Designing a nanobody against a DUF6497 family protein from Roseovarius

On the strands and loops of this Roseovarius DUF6497 family protein, exposed aromatic and aliphatic side chains lay among charged ones. A nanobody had to cover the greasy surface without stranding polar groups away from water. All structures and binding outcomes here were computer predictions, not measurements.

Target sequence: MSFLALPSVAEPVTLPSGGQVDLHEILTESGDDAKVTRLRYVTIGYAPDAAGQDSTLRDATFLCQNRALPILSQPTDGQTIIISLADRAAPFGVMDASVAQIFEVFTVRNDTCIWEAF

Starting nanobody: QVQLVESGGGLVQAGGSLRLSCAASGARVSRLITTWFRQAPGKEREFVAAVNPFLDSTTYLPSVKGRFTISRDNAKNTVYLQMSSLKPEDTAVYYCGGNRGRFSLNPDEYDYWGQGTQVTVSS

Here is the predicted structure of the unmutated complex.
């Protein structure tokens, strides 16, 4: 394994469900009361299933805890993290019905991603 | 159990305005993609407008863009459709559909529905 195998784009992440995703974009913005960070992932070879499956929540929790928090150098208690999974890259803020995309929202407490109940 | 209840429909003259409400219970509108559809007699349900709280974005059927505005009020747990410059072709039963998953123009992909509210626009 060569160190040169780390391109400018991070290696795909294998999720607890077995699916693989690439990080497409990170956006940070200030909300009314708290900072919001979005990690936007693209699934490799499948469409994310939004039908309330526990595996999708487990995958998003994994991404929040094991990818989002380490990327944030100074996570703030009360900060919101939104994990999205999409079947292809799309511009942020564009509602395109041809893109399958799901979202999960977390609040940061003591370096832990706390799932915001539905 | 998620419930959506539409209200605000009625009879209005062409050029008039109405505001429809979609009140949610059992889920937060800040956690749902909420979409308005309409169905005229003998026609299939037609997408009208949607709000995606995760993208903080809205989208509209082209024929209503500029006349209709979708919005949400998190405190009242309600999504609104403000309809202005109403035309007779806007006559339909209006339904709000909710989906935790993804945005779609296909009504079959929505898990939660209200009972509908009639809008009738007279000429």
């Amino acid at each position: 394994m060569s160190f040169l195998a780390l391109p400018s784009v991070a290696e795909p992440v294998t999720l607890p469900s077995g699916g693989q995703v690439d990080l497409h974009e990170i956006l940070t913005e200030s909300g009314d009361d708290a900072k919001v960070t979005r990690l936007r992932y693209v699934t490799i070879g499948y469409a994310p299933d939004a039908a309330g499956q526990d595996s999708t929540l487990r995958d998003a929790t994994f991404l929040c805890q094991n990818r989002a928090l380490p990327i944030l150098s100074q996570p703030t208690d009360g900060q919101t993290i939104i994990i999205s999974l999409a079947d292809r890259a799309a511009p942020f803020g564009v509602m395109d019905a041809s893109v399958a995309q799901i979202f999960e929202v977390f609040t940061v407490r003591n370096d832990t991603c706390i799932w915001e109940a539905f | 159990q998620v419930q959506l209840v539409e209200s605000g429909g009625g009879l209005v003259q062409a050029g008039g305005s109405l505001r429809l409400s979609c009140a949610a219970s059992g889920a937060r509108v800040s956690r749902l993609i909420t979409t308005w559809f309409r169905q005229a007699p003998g026609k299939e349900r037609e997408f009208v407008a949607a709000v995606n709280p995760f993208l903080d974005s809205t989208t509209y059927l082209p024929s209503v863009k500029g006349r209709f505005t979708i919005s949400r009020d998190n405190a009242k747990n309600t999504v609104y459709l403000q309809m202005s410059s109403l035309k007779p072709e806007d006559t339909a039963v209006y339904y709000c559909g909710g989906n935790r998953g993804r945005f779609s123009l296909n009504p079959d992909e929505y898990d939660y529905w209200g009972q509908g509210t009639q809008v009738t626009v007279s000429s």

Residues were numbered sequentially along each chain, not by an antibody scheme. Each mutant was built on, and compared with, the best design so far, the incumbent. Mutations were always in the binder.

1. Ser57 to Gly in CDR2 came with Arg102 to Tyr in CDR3. The serine had hydrogen-bonded to the backbone of target Gly93 and touched Met95; the arginine had rested on target Ala100. The pair was predicted to boost binding and became the incumbent. Gly57 made little contact, while Tyr102 lay against target Ala50 and Ile102, nonpolar partners that plausibly suited a ring.

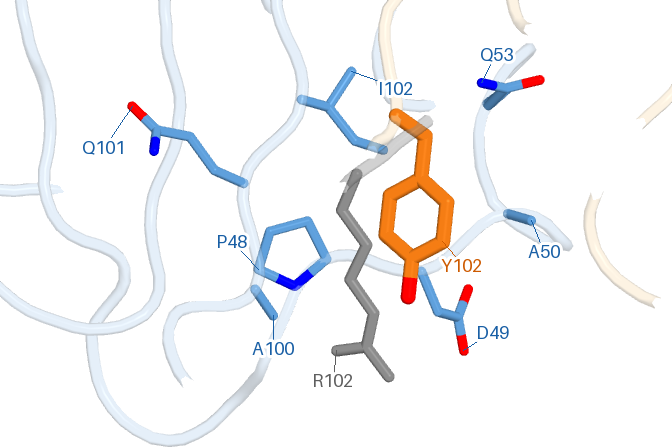
Arg102 to Tyr near target Ala50, Ala100 and Ile102, with the old side chain gray, the new orange and target residues blue. Only one of the repeated predictions is pictured each time, with dashes for its possible hydrogen bonds; the discussion ignores those that don't recur across predictions.

2. Leu55 to Glu, Asp56 to Gly and Leu105 to Thr followed. Leu55 had contacted target Phe92 and Phe103, Asp56 had sat near target Glu29, and Leu105 had touched target Ala97. Predicted affinity increased, and all three were kept. Glu55 retained the aromatic contacts, adding a salt bridge to target Arg40 and a hydrogen bond to the Gly93 backbone. Gly56 removed a like-charge pairing, and Thr105 only grazed the target. Better charge matching was the likely explanation.

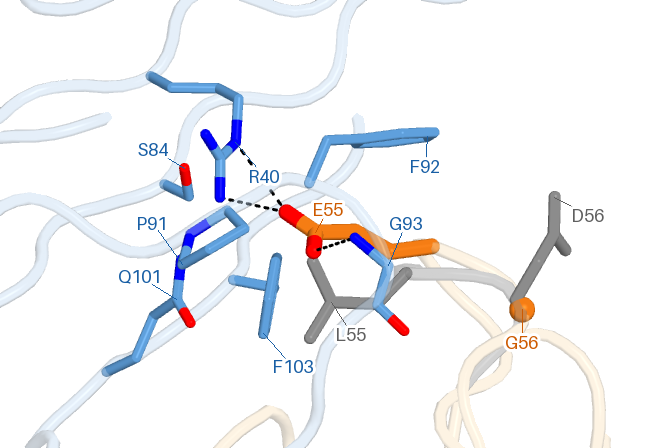
Leu55 to Glu and Asp56 to Gly near target Arg40, Phe92, Gly93 and Phe103.

3. Gly57 to Ser was paired with Tyr102 to Leu. The glycine had skimmed target Gly93 and Met95; the tyrosine had covered target Ala50, Ala100 and Ile102. The change was predicted to be neutral, and the incumbent stayed. Ser57 met its neighbors more fully, and Leu102 touched target Asp49 and Ile102, suggesting that a ring was dispensable there.

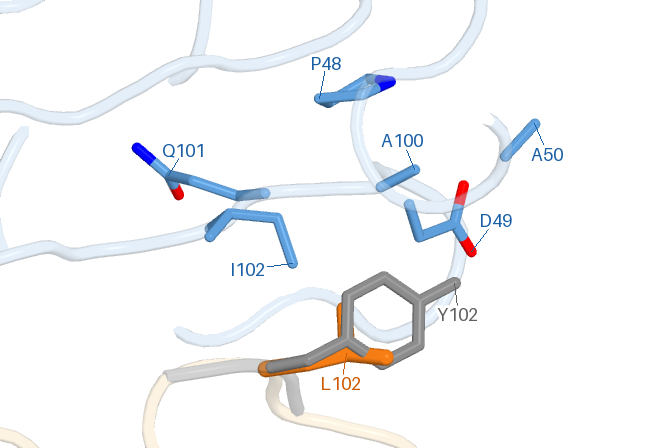
Tyr102 to Leu near target Asp49, Ala50 and Ile102.

4. Glu55 to Met and Thr59 to Phe replaced the partner of target Arg40 and a CDR2 contact with target Met95. This mutant scored below the incumbent. Met55 lay against target Phe92, Gly93, Val94 and Phe103, and Phe59 reached Met95 and Ala97. The added nonpolar contact apparently could not repay the lost salt bridge and hydrogen bond.

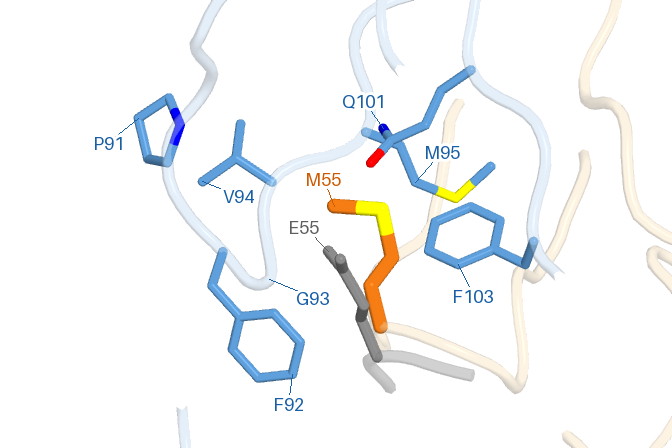
Glu55 to Met near target Phe92, Val94 and Phe103.

5. Phe54 to Met, Thr59 to Arg and Arg100 to Phe came together. Phe54 had covered target Phe103 and Val105, and Thr59 target Met95. Arg100 had salt-bridged target Glu104, hydrogen-bonded to the Gln53 backbone and touched Trp115 and Phe118. Predicted affinity decreased sharply. No reliable complex emerged, so the blame could not be divided.

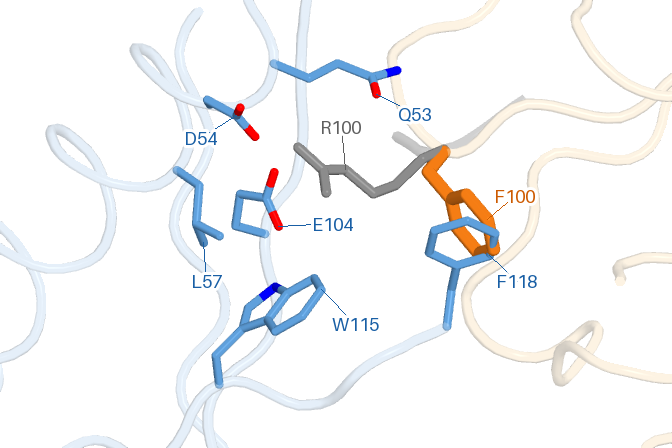
Arg100 to Phe, superimposed on the earlier design's pose, near target Gln53, Glu104 and Phe118.

6. Arg31 to Pro and Leu32 to Met in CDR1 joined Gly57 to His. Both CDR1 residues had leaned on target Phe118, Arg31 also on Val105, while Gly57 had brushed target Gly93 and Met95. The set was predicted to be strongly deleterious. The binding mode was uncertain; proline may have distorted CDR1, or histidine crowded CDR2.

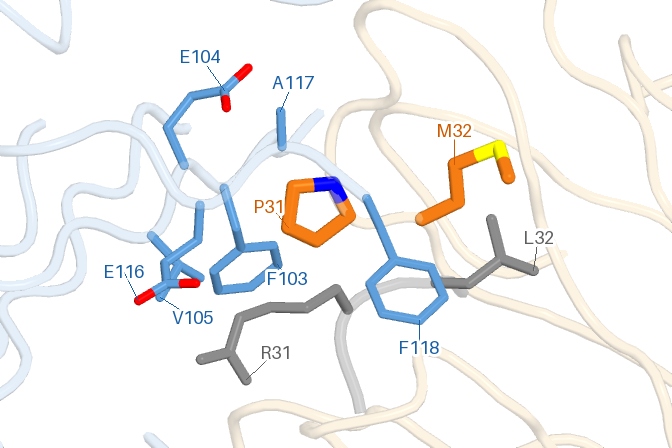
Arg31 to Pro and Leu32 to Met near target Val105 and Phe118.

7. Arg100 to Tyr and Gly101 to Glu altered the partner of target Glu104 and a glycine bonded backbone to backbone with target Phe103. The pair was predicted to diminish binding. Tyr100 made little contact, and Glu101 kept the backbone bond but sat near Glu104, probably turning attraction into repulsion. Binder Ala27 and Leu32 also left target Phe118.

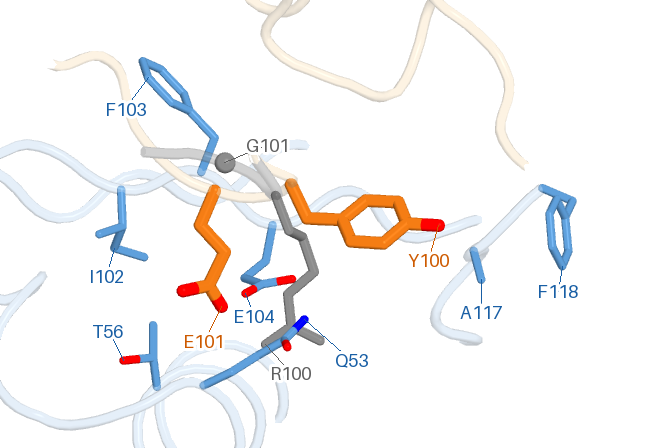
Arg100 to Tyr and Gly101 to Glu near target Gln53, Phe103 and Glu104.

8. Glu55 to Lys, Arg100 to Thr and Gly101 to Asp involved the salt bridges to target Arg40 and Glu104 and the backbone link to target Phe103. The mutant scored far below the incumbent. It had no dependable pose, but in the old arrangement both new charges would have lain near like charges.

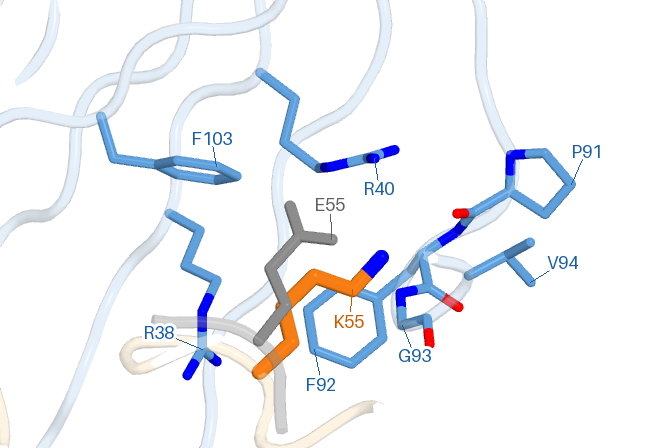
Glu55 to Lys, superimposed on the earlier design's pose, near target Arg38, Arg40 and Phe92.

9. Gly101 to Leu and Tyr102 to His changed the backbone partner of target Phe103 and the ring over target Ala50, Ala100 and Ile102. Predicted affinity was essentially unchanged, and neither was adopted. Leu101 preserved the backbone bond and reached target Ala50 and Gln53, while His102 held only Ile102. Position 101 seemed to have room for an uncharged side chain.

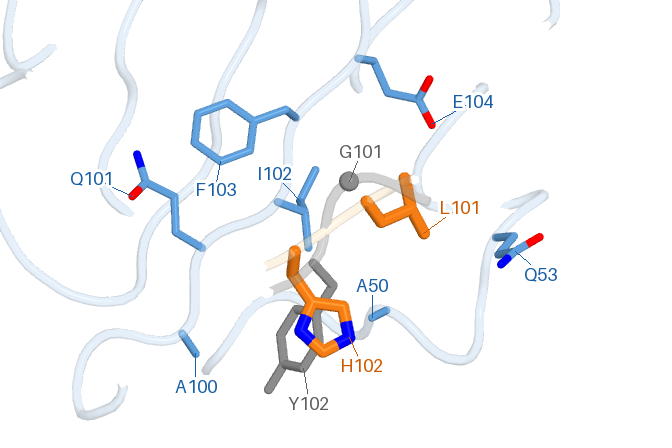
Gly101 to Leu and Tyr102 to His near target Ala50, Gln53 and Ile102.

10. Arg28 to Gly in CDR1 accompanied Phe54 to Lys. Arg28 had hydrogen-bonded to the backbone of target Ala117; Phe54 had covered target Phe103 and Val105, its own backbone bonding to Arg38. Predicted affinity fell steeply. No trustworthy pose remained, though lysine would plausibly suit neither that greasy patch nor the nearby arginine.

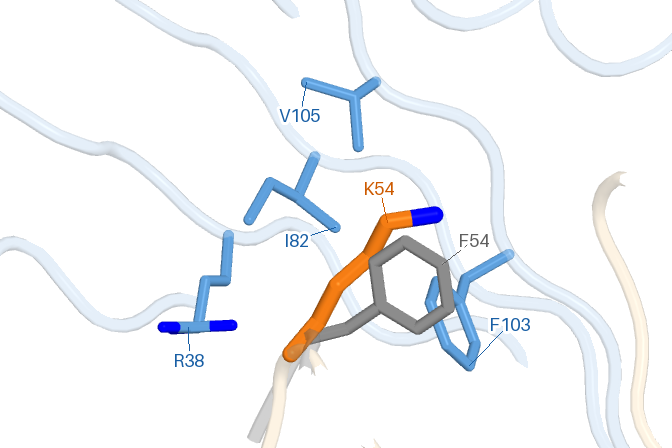
Phe54 to Lys near target Arg38, Phe103 and Val105.

11. Gly26 to Tyr and Asn52 to Phe enlarged a residue grazing target Phe118 and another lodged against target Met95 and Phe103. They were predicted to diminish binding greatly. The model could not place this mutant with confidence, and crowding by either ring remained a guess.

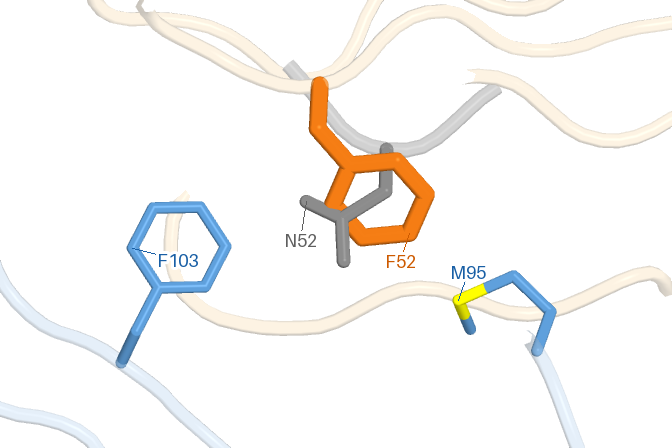
Asn52 to Phe near target Met95 and Phe103.

12. Next came Arg31 to Tyr, Glu55 to Ser and Thr105 to Ser. Arg31 had touched target Val105 and Phe118, Glu55 had paired with target Arg40, and Thr105 had brushed target Ala97. The combination scored far lower. Its pose was unresolved, but serine, short and uncharged, could not have replaced glutamate's salt bridge.

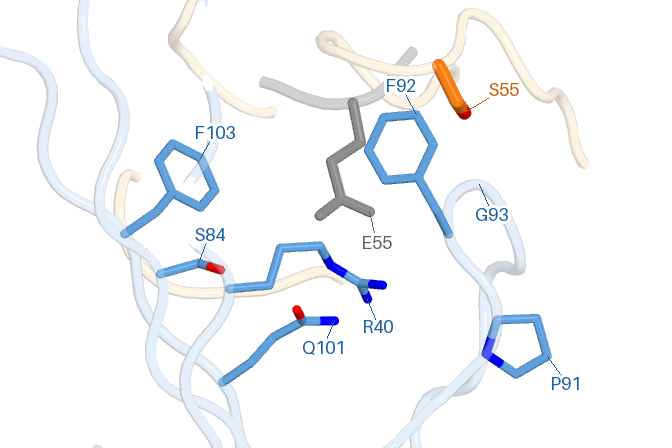
Glu55 to Ser near target Arg40, Phe92 and Phe103.

13. Ala50 to Met in CDR2 and Arg100 to Pro replaced a contact with target Met95 and the arginine spanning target Gln53, Glu104, Trp115 and Phe118. This was predicted to be deleterious. Met50 still touched Met95, but Pro100 retained only Phe118. Binder Phe103 gained a backbone bond with target Gln101, apparently too little to offset the lost polar contacts, which included Glu55's hydrogen bond.

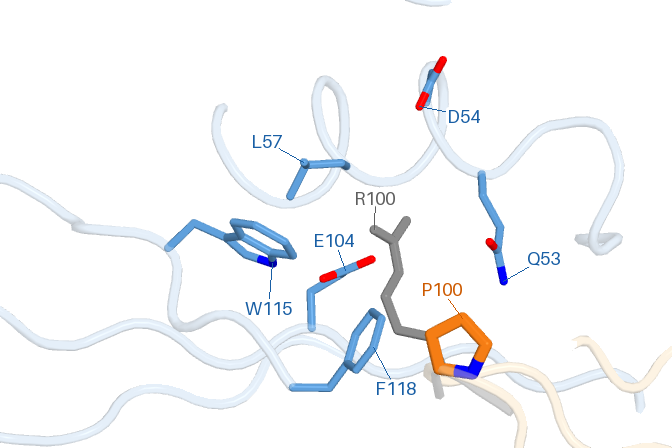
Arg100 to Pro near target Gln53, Glu104, Trp115 and Phe118.

14. Gly57 to Tyr and Asn99 to Leu altered light contacts, with target Gly93 and Met95 and with target Ala50 and Gln53 respectively. A large decrease in affinity was predicted. Tyr57 lay on target Phe92 and Gly93, Leu99 found no lasting partner, and binder Arg28, Arg31 and Ala50 lost contacts. The added bulk may have shifted the binder.

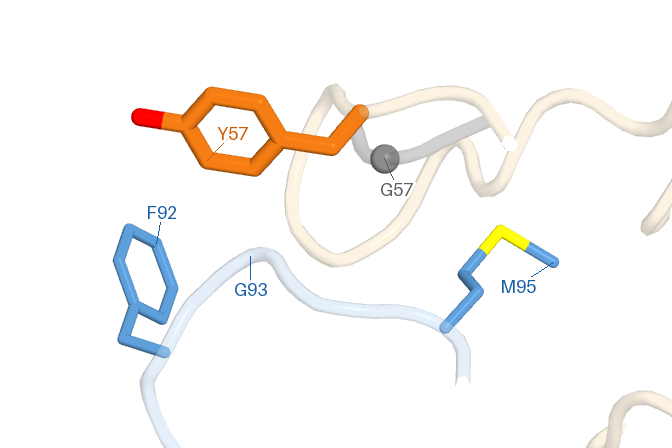
Gly57 to Tyr near target Phe92, Gly93 and Met95.

15. Glu55 to Arg reversed the charge facing target Arg40, while Asp111 to Met changed a CDR3 residue skimming target Gln53. The mutant scored far below the incumbent. No convincing complex formed, consistent with repulsion between the arginines.

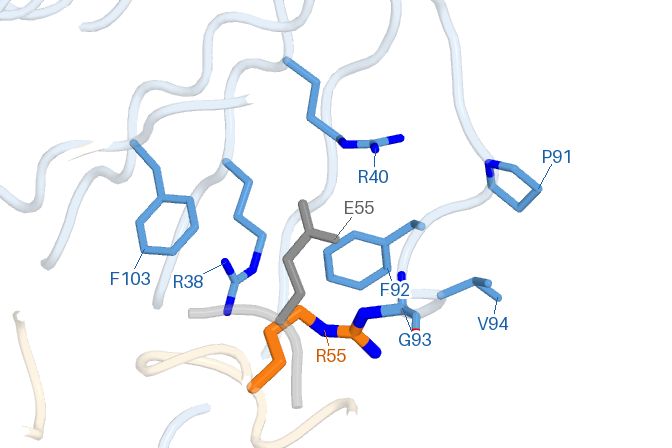
Glu55 to Arg near target Arg38, Arg40 and Phe92.

16. Val51 to Thr and Thr59 to Val exchanged similar shapes at target Met95, which Val51 had grazed and Thr59 had contacted. The swap was predicted to be neutral and was not retained. Both contacts persisted, suggesting that shape mattered more here than a hydroxyl, although Glu55 lost its hydrogen bond.

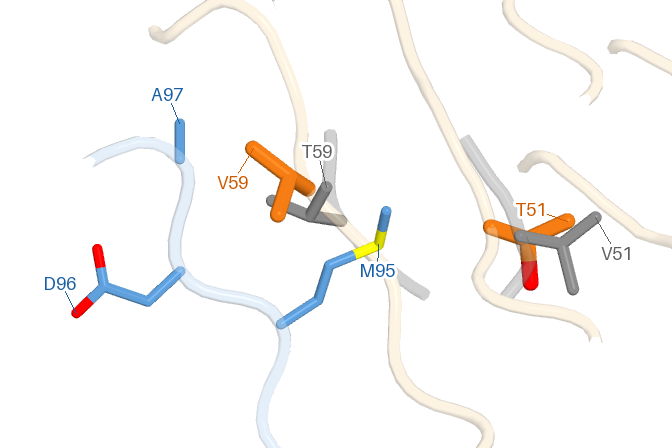
Val51 to Thr and Thr59 to Val near target Met95, Asp96 and Ala97.

17. Val51 to Tyr and Asn52 to Ile changed neighbors at target Met95; Asn52 had also touched target Phe103. They were predicted to be severely deleterious. Ile52 kept both partners, Tyr51 had none, and binder Arg28, Ala50 and Arg100 lost contacts. The contacts did not explain so large a drop.

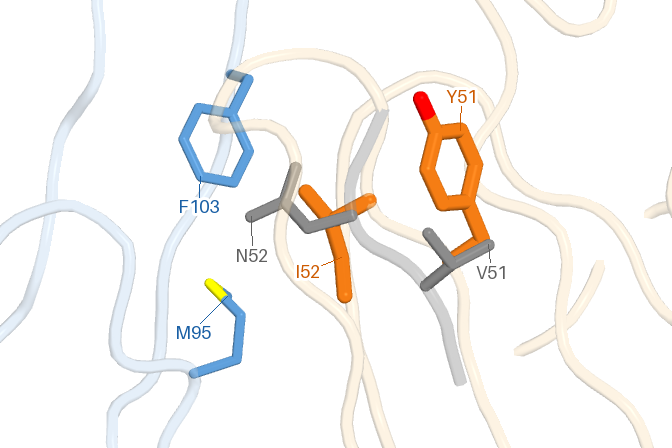
Val51 to Tyr and Asn52 to Ile near target Met95 and Phe103.

18. Gly57 to Ser returned with Tyr110 to Val in CDR3. Gly57 had skimmed target Gly93 and Met95, and Tyr110 had made no stable contact. This mutant scored above the incumbent and replaced it. Ser57 settled against both residues, and binder Val2 and Ile33 reached target Phe118 and Phe103 respectively, though some other contacts lapsed. Val110 stayed clear of the target. Since Ser57 had also appeared in the neutral third mutant, an indirect effect of Val110 was possible but unproven.

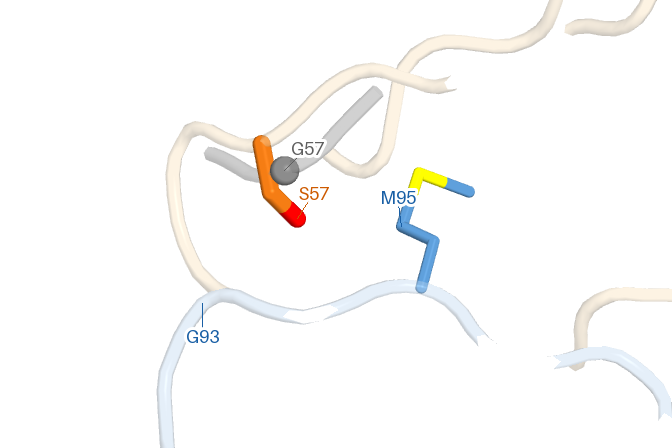
Gly57 to Ser near target Gly93 and Met95.

This last mutant was the best overall, with a confidently modelled interface and predicted binding far above the start. It carried Leu55 to Glu, Asp56 to Gly, Arg102 to Tyr, Leu105 to Thr and Tyr110 to Val, with Ser57 restored.

Final nanobody: QVQLVESGGGLVQAGGSLRLSCAASGARVSRLITTWFRQAPGKEREFVAAVNPFEGSTTYLPSVKGRFTISRDNAKNTVYLQMSSLKPEDTAVYYCGGNRGYFSTNPDEVDYWGQGTQVTVSS

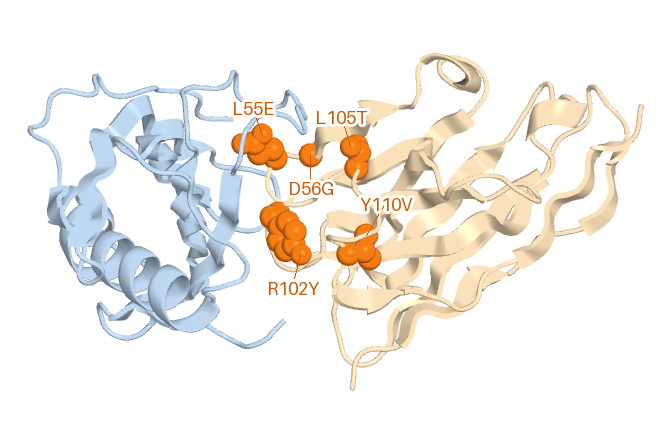
The final complex, with the target pale blue, the binder pale orange and side chains differing from the start as orange spheres.

Although no mutation was tested alone, the predictions favored nonpolar cover combined with matched charges. In CDR2, they favored Phe54 over target Phe103 and Val105, Glu55 paired with target Arg40, and modest side chains at 52, 57 and 59 around target Met95. CDR1 residues Ala27, Arg31 and Leu32 gathered on target Phe118. In CDR3, the backbone at 101 bonded to target Phe103, position 102 accepted Tyr, Leu or His against target Ile102, and binder Phe103 covered target Met95 to Ala97. Every mutant lacking Arg100 scored lower, although its only listed contact in the final model was with target Phe118. The predictions disfavored positive charge at 54 or 55, an acid at 101 near target Glu104, and rings at 51, 52 or 57.